# A minibinder at the surface of thioredoxin

The target is thioredoxin from Planctomycetota: MSEENKEVKSMFFSSSHTIEHVTTADFQSRVLQSTKPVLVDFYADWCPPCRMLAPVLQEVAREIDHVEIVKVNVDQEPRLASQYRVSAIPTLILFKDGQPVERITGFLPKQELKQLLAQYE

The starting design is a 69-residue minibinder: ERESEDYYYYLYKAFDDLGLEEAAREFIRAINRYGRGQPEAYRREMERFYRRYPEEVRRAEEFIRRELQ

In silico complex, binder last:
Amino acid sequence: MSEENKEVKSMFFSSSHTIEHVTTADFQSRVLQSTKPVLVDFYADWCPPCRMLAPVLQEVAREIDHVEIVKVNVDQEPRLASQYRVSAIPTLILFKDGQPVERITGFLPKQELKQLLAQYE
Amino acid sequence: ERESEDYYYYLYKAFDDLGLEEAAREFIRAINRYGRGQPEAYRREMERFYRRYPEEVRRAEEFIRRELQ
């Protein structure tokens, strides 16, 4: 069951629900000017709780469509991280209409994240 | 292995699926020390976690092996 279910979801995910990296250069258009709420994962490659959060975010992206999920590597985009005062990682910031409306630091379970995002349907 | 990229996620999932709520909560608390720029505290808290929850870790690792086959 779990292996078959995972394989099917992977086939559907390869074309439309990949979590894309955002840089300082495209943050305005991809996040601030988006017509959908955007959840931004500020992360680093060396960060164990960030690694734990990555599969949670992929599952959420497959299961909901009303929020876009993107990620920002804080080592590659230090000015963007500084601009949003990211001092702990992972930090999730939900943007709606160009404004940060939710902020979470650290790993959190999938169901808690889905409950938060459901408020913005 | 305990330090592989996916190990921490699978360990957490096993605690959750097995209903080991205290171990799951304490594991999250320990690993989140790293993300707050506290690598020395992280190492101490992870060592303390493995020392305090050895049976839960053993059960979780067994569960992971069965699920990944």

Every structure and outcome here is computed, with effects judged from a modelled interface rather than measured.

## The helical face and the Phe107 loop

The first mutant puts isoleucine in place of the binder's Ala30 and glutamate in place of Phe63. Its predicted effect is to reduce binding sharply. Neither original residue keeps contact with the target, yet the mutant has no reliable modelled placement. Added bulk or charge may disturb the binder's own fold.

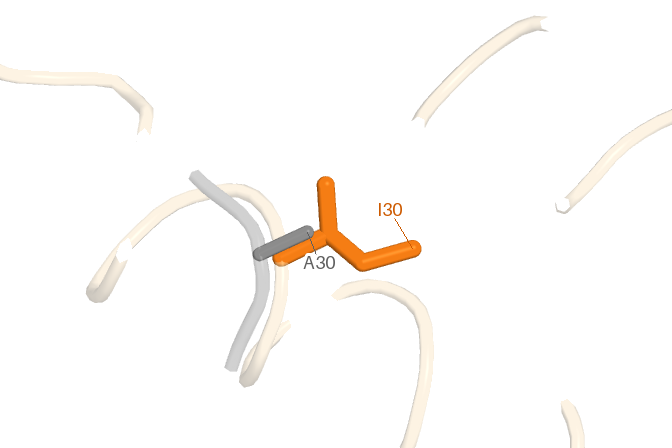
Isoleucine in place of Ala30, with no target residue near enough to draw; close-ups show old side chains in gray, new ones in orange and target residues in blue. Dashes in these pictures mark polar contacts in a single prediction; the discussion ignores those that don't recur across predictions.

With phenylalanine in place of Tyr9 and methionine in place of Ile31, predicted affinity moves far downward. Phe9 still lies against the target's Met52, Pro55 and Val56, but lacks the hydroxyl that hydrogen-bonds to its Glu59. Met31 keeps the contacts with the target's Pro48, Pro49 and Met52, though the binder shifts and its Ile28 leaves the target's Pro109. Either edit could be responsible.

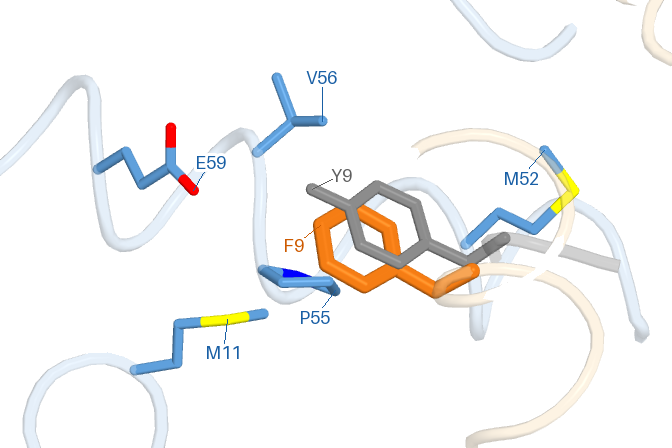
Phenylalanine in place of Tyr9, with target Met52, Pro55, Val56 and Glu59.

Given valine in place of Ile31 and histidine in place of Pro39, the target is expected to find the binder a tighter partner. Valine, one carbon smaller, still meets the target's Pro48, Pro49 and Met52 as the binder resettles, while position 39 stays off the interface. A compact branched side chain may fit this nonpolar patch better, though the edits cannot be separated. Both enter the working design.

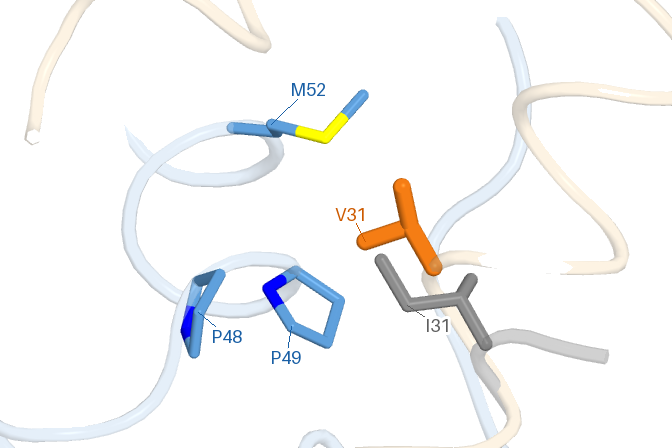
Valine in place of Ile31, with target Pro48, Pro49 and Met52.

Leucine in place of Ile28, with aspartate in place of Gln69, yields a far looser binder in the prediction. Ile28 rests on the target's Phe107 and Pro109, whereas Gln69 has no lasting contact. The mutant cannot be placed with confidence. Leucine is just as hydrophobic but branches farther from the backbone, so shape may matter here.

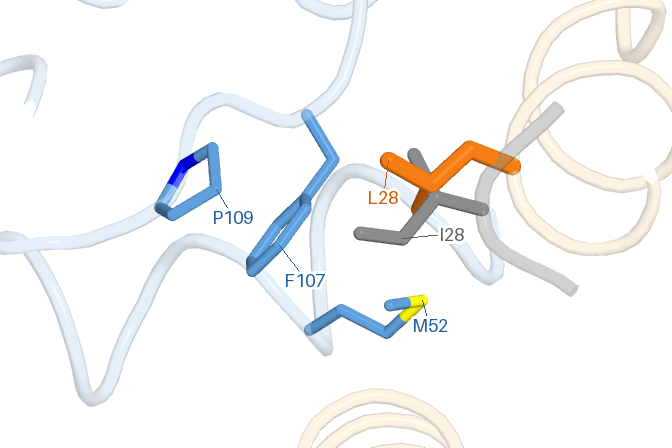
Leucine in place of Ile28, with target Met52, Phe107 and Pro109.

## The Trp46 edge and the surrounding framework

Versus the working design, a mutant with methionine in place of Lys13 and glutamine in place of Glu67 is predicted to bind much worse. The binder shifts, but neither position holds a target contact before or after, so the contacts leave this unexplained.

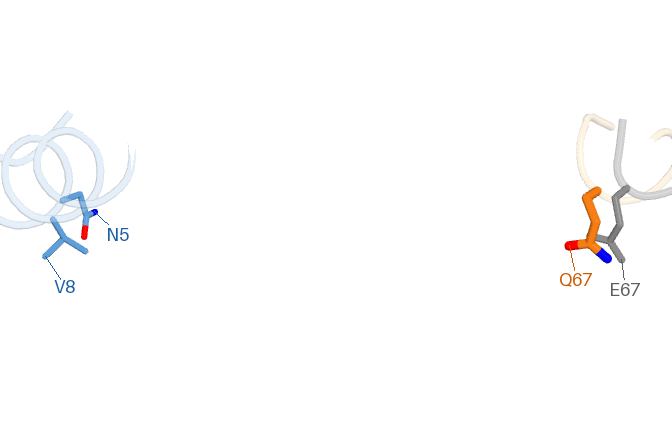
Glutamine in place of Glu67, with target Asn5 and Val8.

Lysine in place of Tyr34, with valine in place of Glu67, probably means a loss in predicted affinity. Tyr34 lies against the target's Trp46 and Pro48; lysine keeps only Pro48, and the binder moves. A flexible, charged chain is plausibly a poor substitute for a ring beside tryptophan, although Val67, off the interface, may contribute.

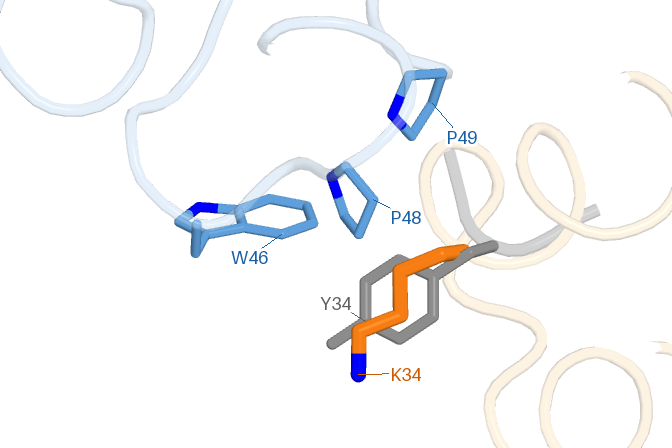
Lysine in place of Tyr34, with target Trp46, Pro48 and Pro49.

## The nonpolar centre and the helix behind it

What isoleucine in place of Tyr10 and histidine in place of Ile28 do to predicted binding is reduce it greatly. No dependable complex emerges. Tyr10 has no regular target partner, so suspicion falls on the polar ring facing the target's Phe107 and Pro109. Leucine and histidine both depart from isoleucine's shape, though neither is tested alone.

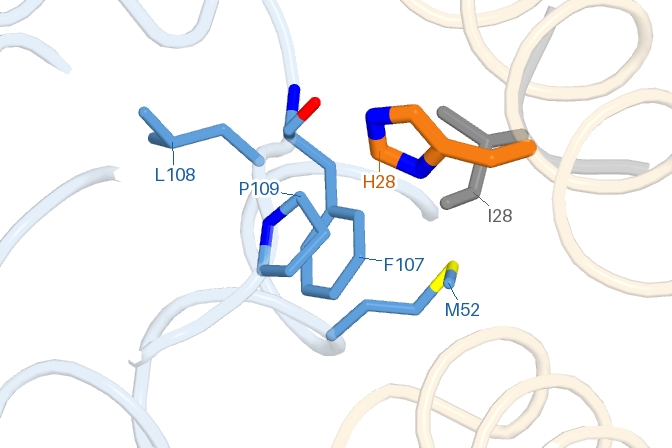
Histidine in place of Ile28, overlaid on the earlier design's pose, with target Met52, Phe107, Leu108 and Pro109.

Under lysine in place of Phe27 and phenylalanine in place of Ile64, computed affinity falls steeply. Phe27 covers the target's Met52, Ile64 has no stable contact, and the mutant's placement is uncertain. A charge against methionine is likely costly, and a larger residue at 64 could also crowd the binder's fold.

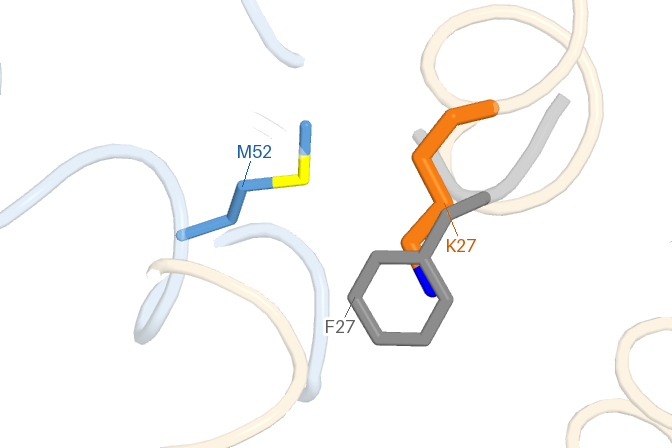
Lysine in place of Phe27, with target Met52.

If the binder takes alanine in place of Val31 and tryptophan in place of Leu68, it becomes a much looser predicted partner. Alanine reaches only the target's Pro49, giving up Pro48 and Met52, while position 68 remains out of contact. The binder shifts: its Tyr34 gains a hydrogen bond to the target's Trp46 backbone and its Tyr42 meets Pro48, but its Ile28 loses Pro109 and its Asn32 stops packing against Phe107. Alanine seems too small to fill the site.

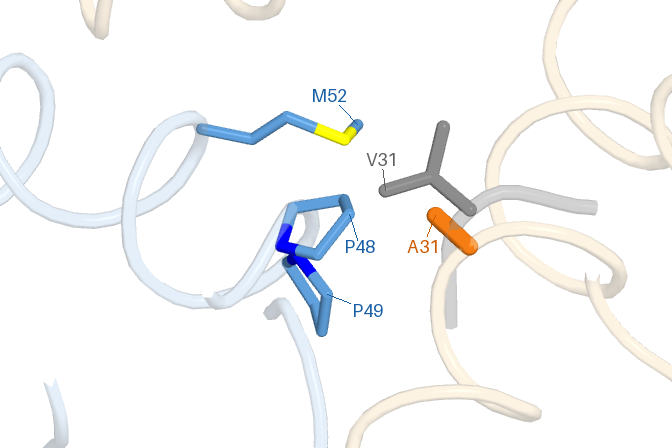
Alanine in place of Val31, with target Pro48, Pro49 and Met52.

Leucine in place of Phe63, with valine in place of Ile64, yields a tighter binder in the model. Neither position consistently touches the target, so the gain may be indirect, through the accompanying shift in pose. Both residues become smaller and stay nonpolar, unlike the earlier Glu63 and Phe64, which may suit the binder's internal packing. The working design keeps both.

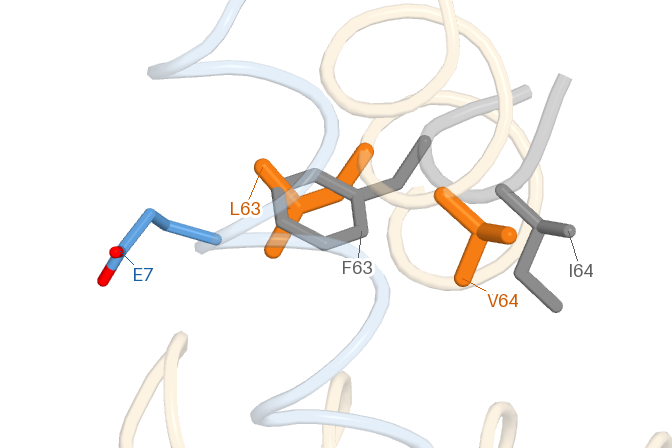
Leucine in place of Phe63 and valine in place of Ile64, with target Glu7.

## Around Ile89 and the proline pair

With phenylalanine in place of Glu3 and leucine in place of Gly35, the mutant is expected to bind far worse than the working design. Position 3 stays clear of the target, but Gly35's backbone hydrogen bond to the backbone of the target's Ile89 disappears. The binder's Tyr34 picks up the target's Cys47, Pro49 and Ile89, while its Val31 loses Pro48 and its Arg36 loses Ala88. Having no side chain probably lets glycine bring the backbones together.

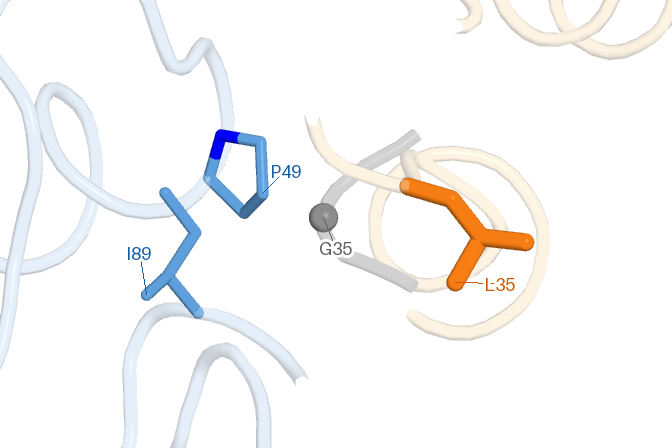
Leucine in place of Gly35, with target Pro49 and Ile89.

The reading on tryptophan in place of Gly35 and leucine in place of Arg36 is a large loss in predicted affinity. The edits replace the residues that meet the target's Ile89 and Ala88, and no trustworthy pose results. Tryptophan, like leucine at 35, probably obstructs the close approach, though losing arginine may also matter.

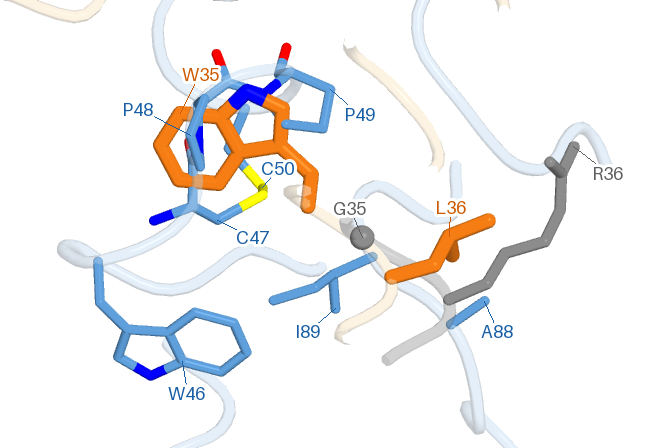
Tryptophan in place of Gly35 and leucine in place of Arg36, overlaid on the earlier design's pose, with target Trp46 to Cys50, Ala88 and Ile89.

Methionine in place of Tyr8 and phenylalanine in place of Val31 cut modelled binding heavily. Both original residues press on the target's Pro48 and Met52, with Val31 also on Pro49, and the mutant finds no convincing position. Phenylalanine may overfill the space that alanine underfills, while methionine gives up a flat ring well suited to proline.

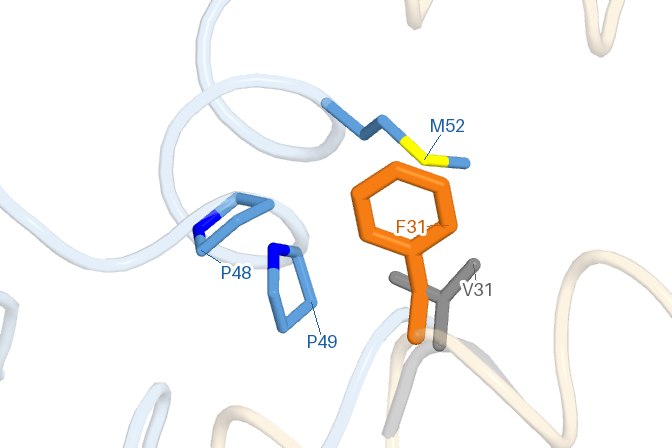
Phenylalanine in place of Val31, with target Pro48, Pro49 and Met52.

## The outer positions and the rim

Under isoleucine in place of His39 and alanine in place of Pro54, predicted affinity moves downward. Neither site engages the target in either version, and the contacts offer no explanation.

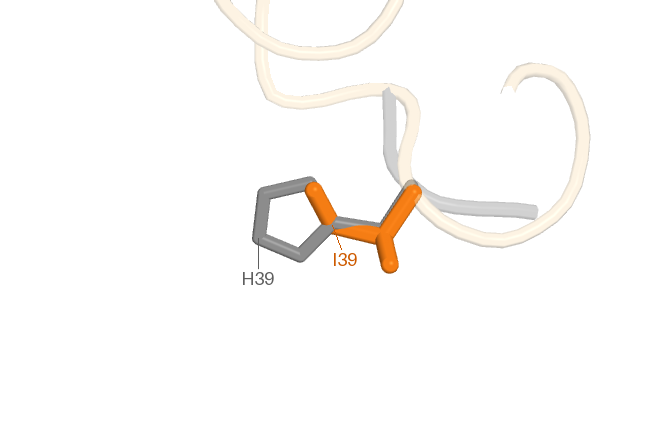
Isoleucine in place of His39, with no target residue near enough to draw.

With aspartate in place of Tyr10 and alanine in place of Glu67, the target should find a tighter partner, according to the prediction. Again, no steady contact at either site accounts for the result. Alanine favors helices, and aspartate adds negative charge, but any benefit from either is conjecture. Both join the working design.

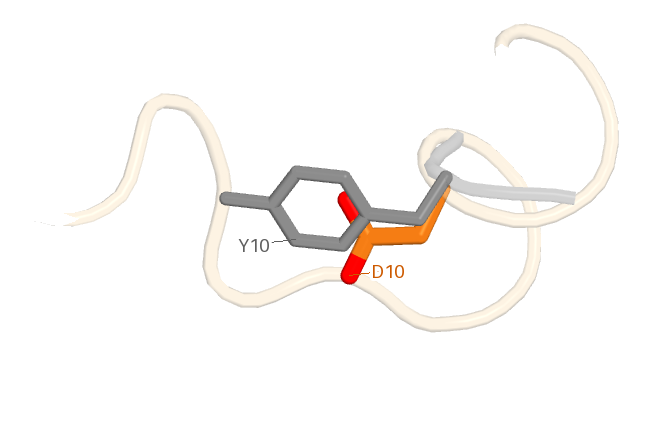
Aspartate in place of Tyr10, with no target residue near enough to draw.

Glutamate in place of both Asp6 and Asp17 yields a much looser computed binder. In the working design, Asp6 lies against the target's Arg51 and forms a salt bridge with it. Glu6 keeps the charge but loses the contact, suggesting that length matters. Position 17 makes no lasting contact, and a new salt bridge from the binder's Lys13 to the target's Glu59 does not compensate.

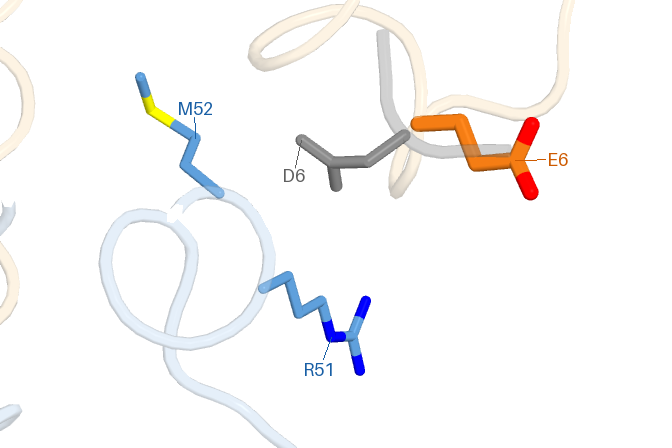
Glutamate in place of Asp6, with target Arg51 and Met52.

Versus the working design, glutamate in place of Asp17 with histidine in place of Phe27 is predicted to bind far worse. His27 still meets the target's Met52, and Glu17 grazes its Met11. The binder shifts, its Tyr34 reaching the target's Cys47, while its Asp6, Ile28 and Asn32 lose their packing against Arg51, Pro109 and Phe107, respectively. As with lysine, polarity at 27 may be unwelcome, but Glu17 appears in this mutant and the previous one, so it could contribute to both losses.

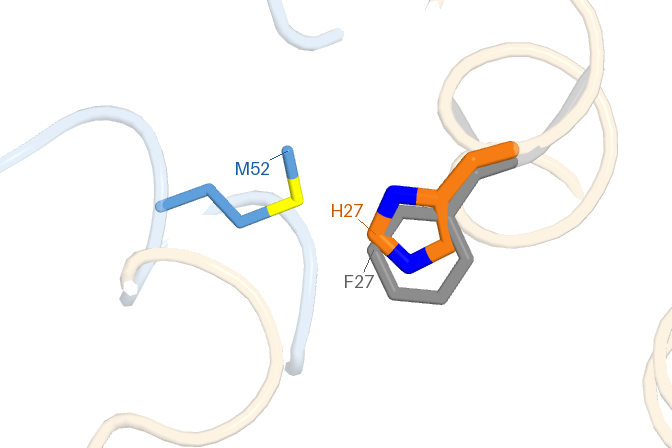
Histidine in place of Phe27, with the earlier binder overlaid on the new pose and target Met52 shown.

Glutamate in place of Asp16 and methionine in place of Ala24 probably make no real difference to predicted affinity. Both longer side chains just brush the target's Pro109, previously out of reach. The binder's Tyr9 gains contact with the target's Val56, and its Tyr12 hydrogen-bonds to the target's Lys110 backbone. Extra contacts need not improve a design, and these edits are not kept.

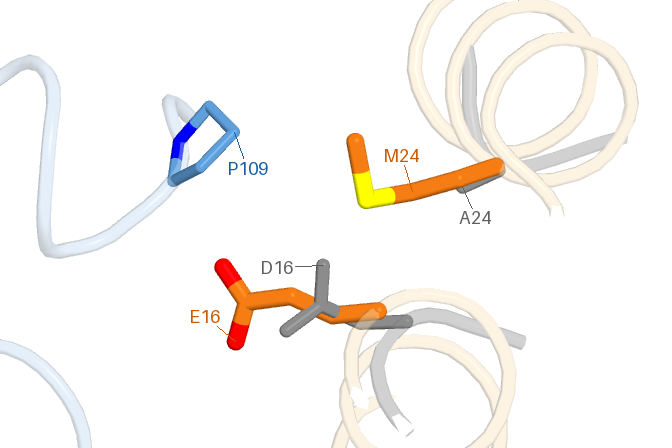
Glutamate in place of Asp16 and methionine in place of Ala24, with target Pro109.

## The whole interface

The best design carries Asp10, Val31, His39, Leu63, Val64 and Ala67: ERESEDYYYDLYKAFDDLGLEEAAREFIRAVNRYGRGQHEAYRREMERFYRRYPEEVRRAEELVRRALQ

Its modelled interface is confident, and its predicted binding is far better than the starting design's. Of the changed residues, only Val31 steadily contacts the target.

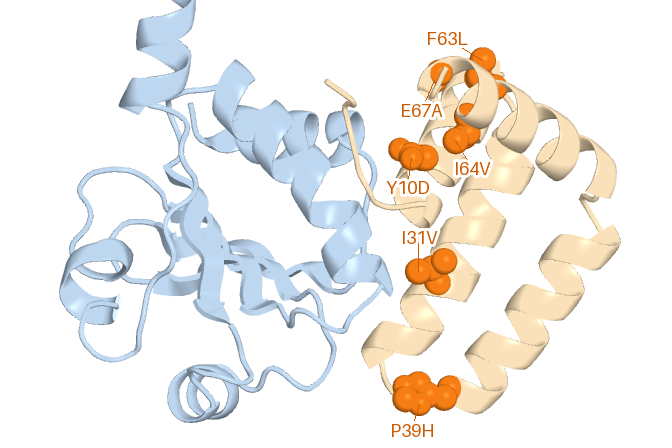
The final complex, with the target pale blue, the binder pale orange and side chains that differ from the start as orange spheres.

The predictions favor closely fitted nonpolar cover for the target's Pro48, Pro49, Met52, Phe107 and Pro109. The binder supplies it with aromatic rings at 8, 12 and 27, isoleucine at 28 and valine at 31, plus Tyr34 beside the target's Trp46.

Around that centre, they favor precise polar contacts: binder Asp6 with target Arg51, the Tyr9 hydroxyl with Glu59, Asn32 with the Phe107 backbone, and Gly35 with the Ile89 backbone, next to Arg36 on Ala88. Positions 12 and 32 are never edited, so their support is structural only.

Since all edits come in pairs, individual preferences remain inferences. The predictions argue against bulk at 35, polar residues at 27 or 28, alanine or long side chains at 31, and lysine at 34. Even conservative swaps at 6, 9 and 28 deserve caution. Behind the interface, they favor modest nonpolar residues at 63 and 64.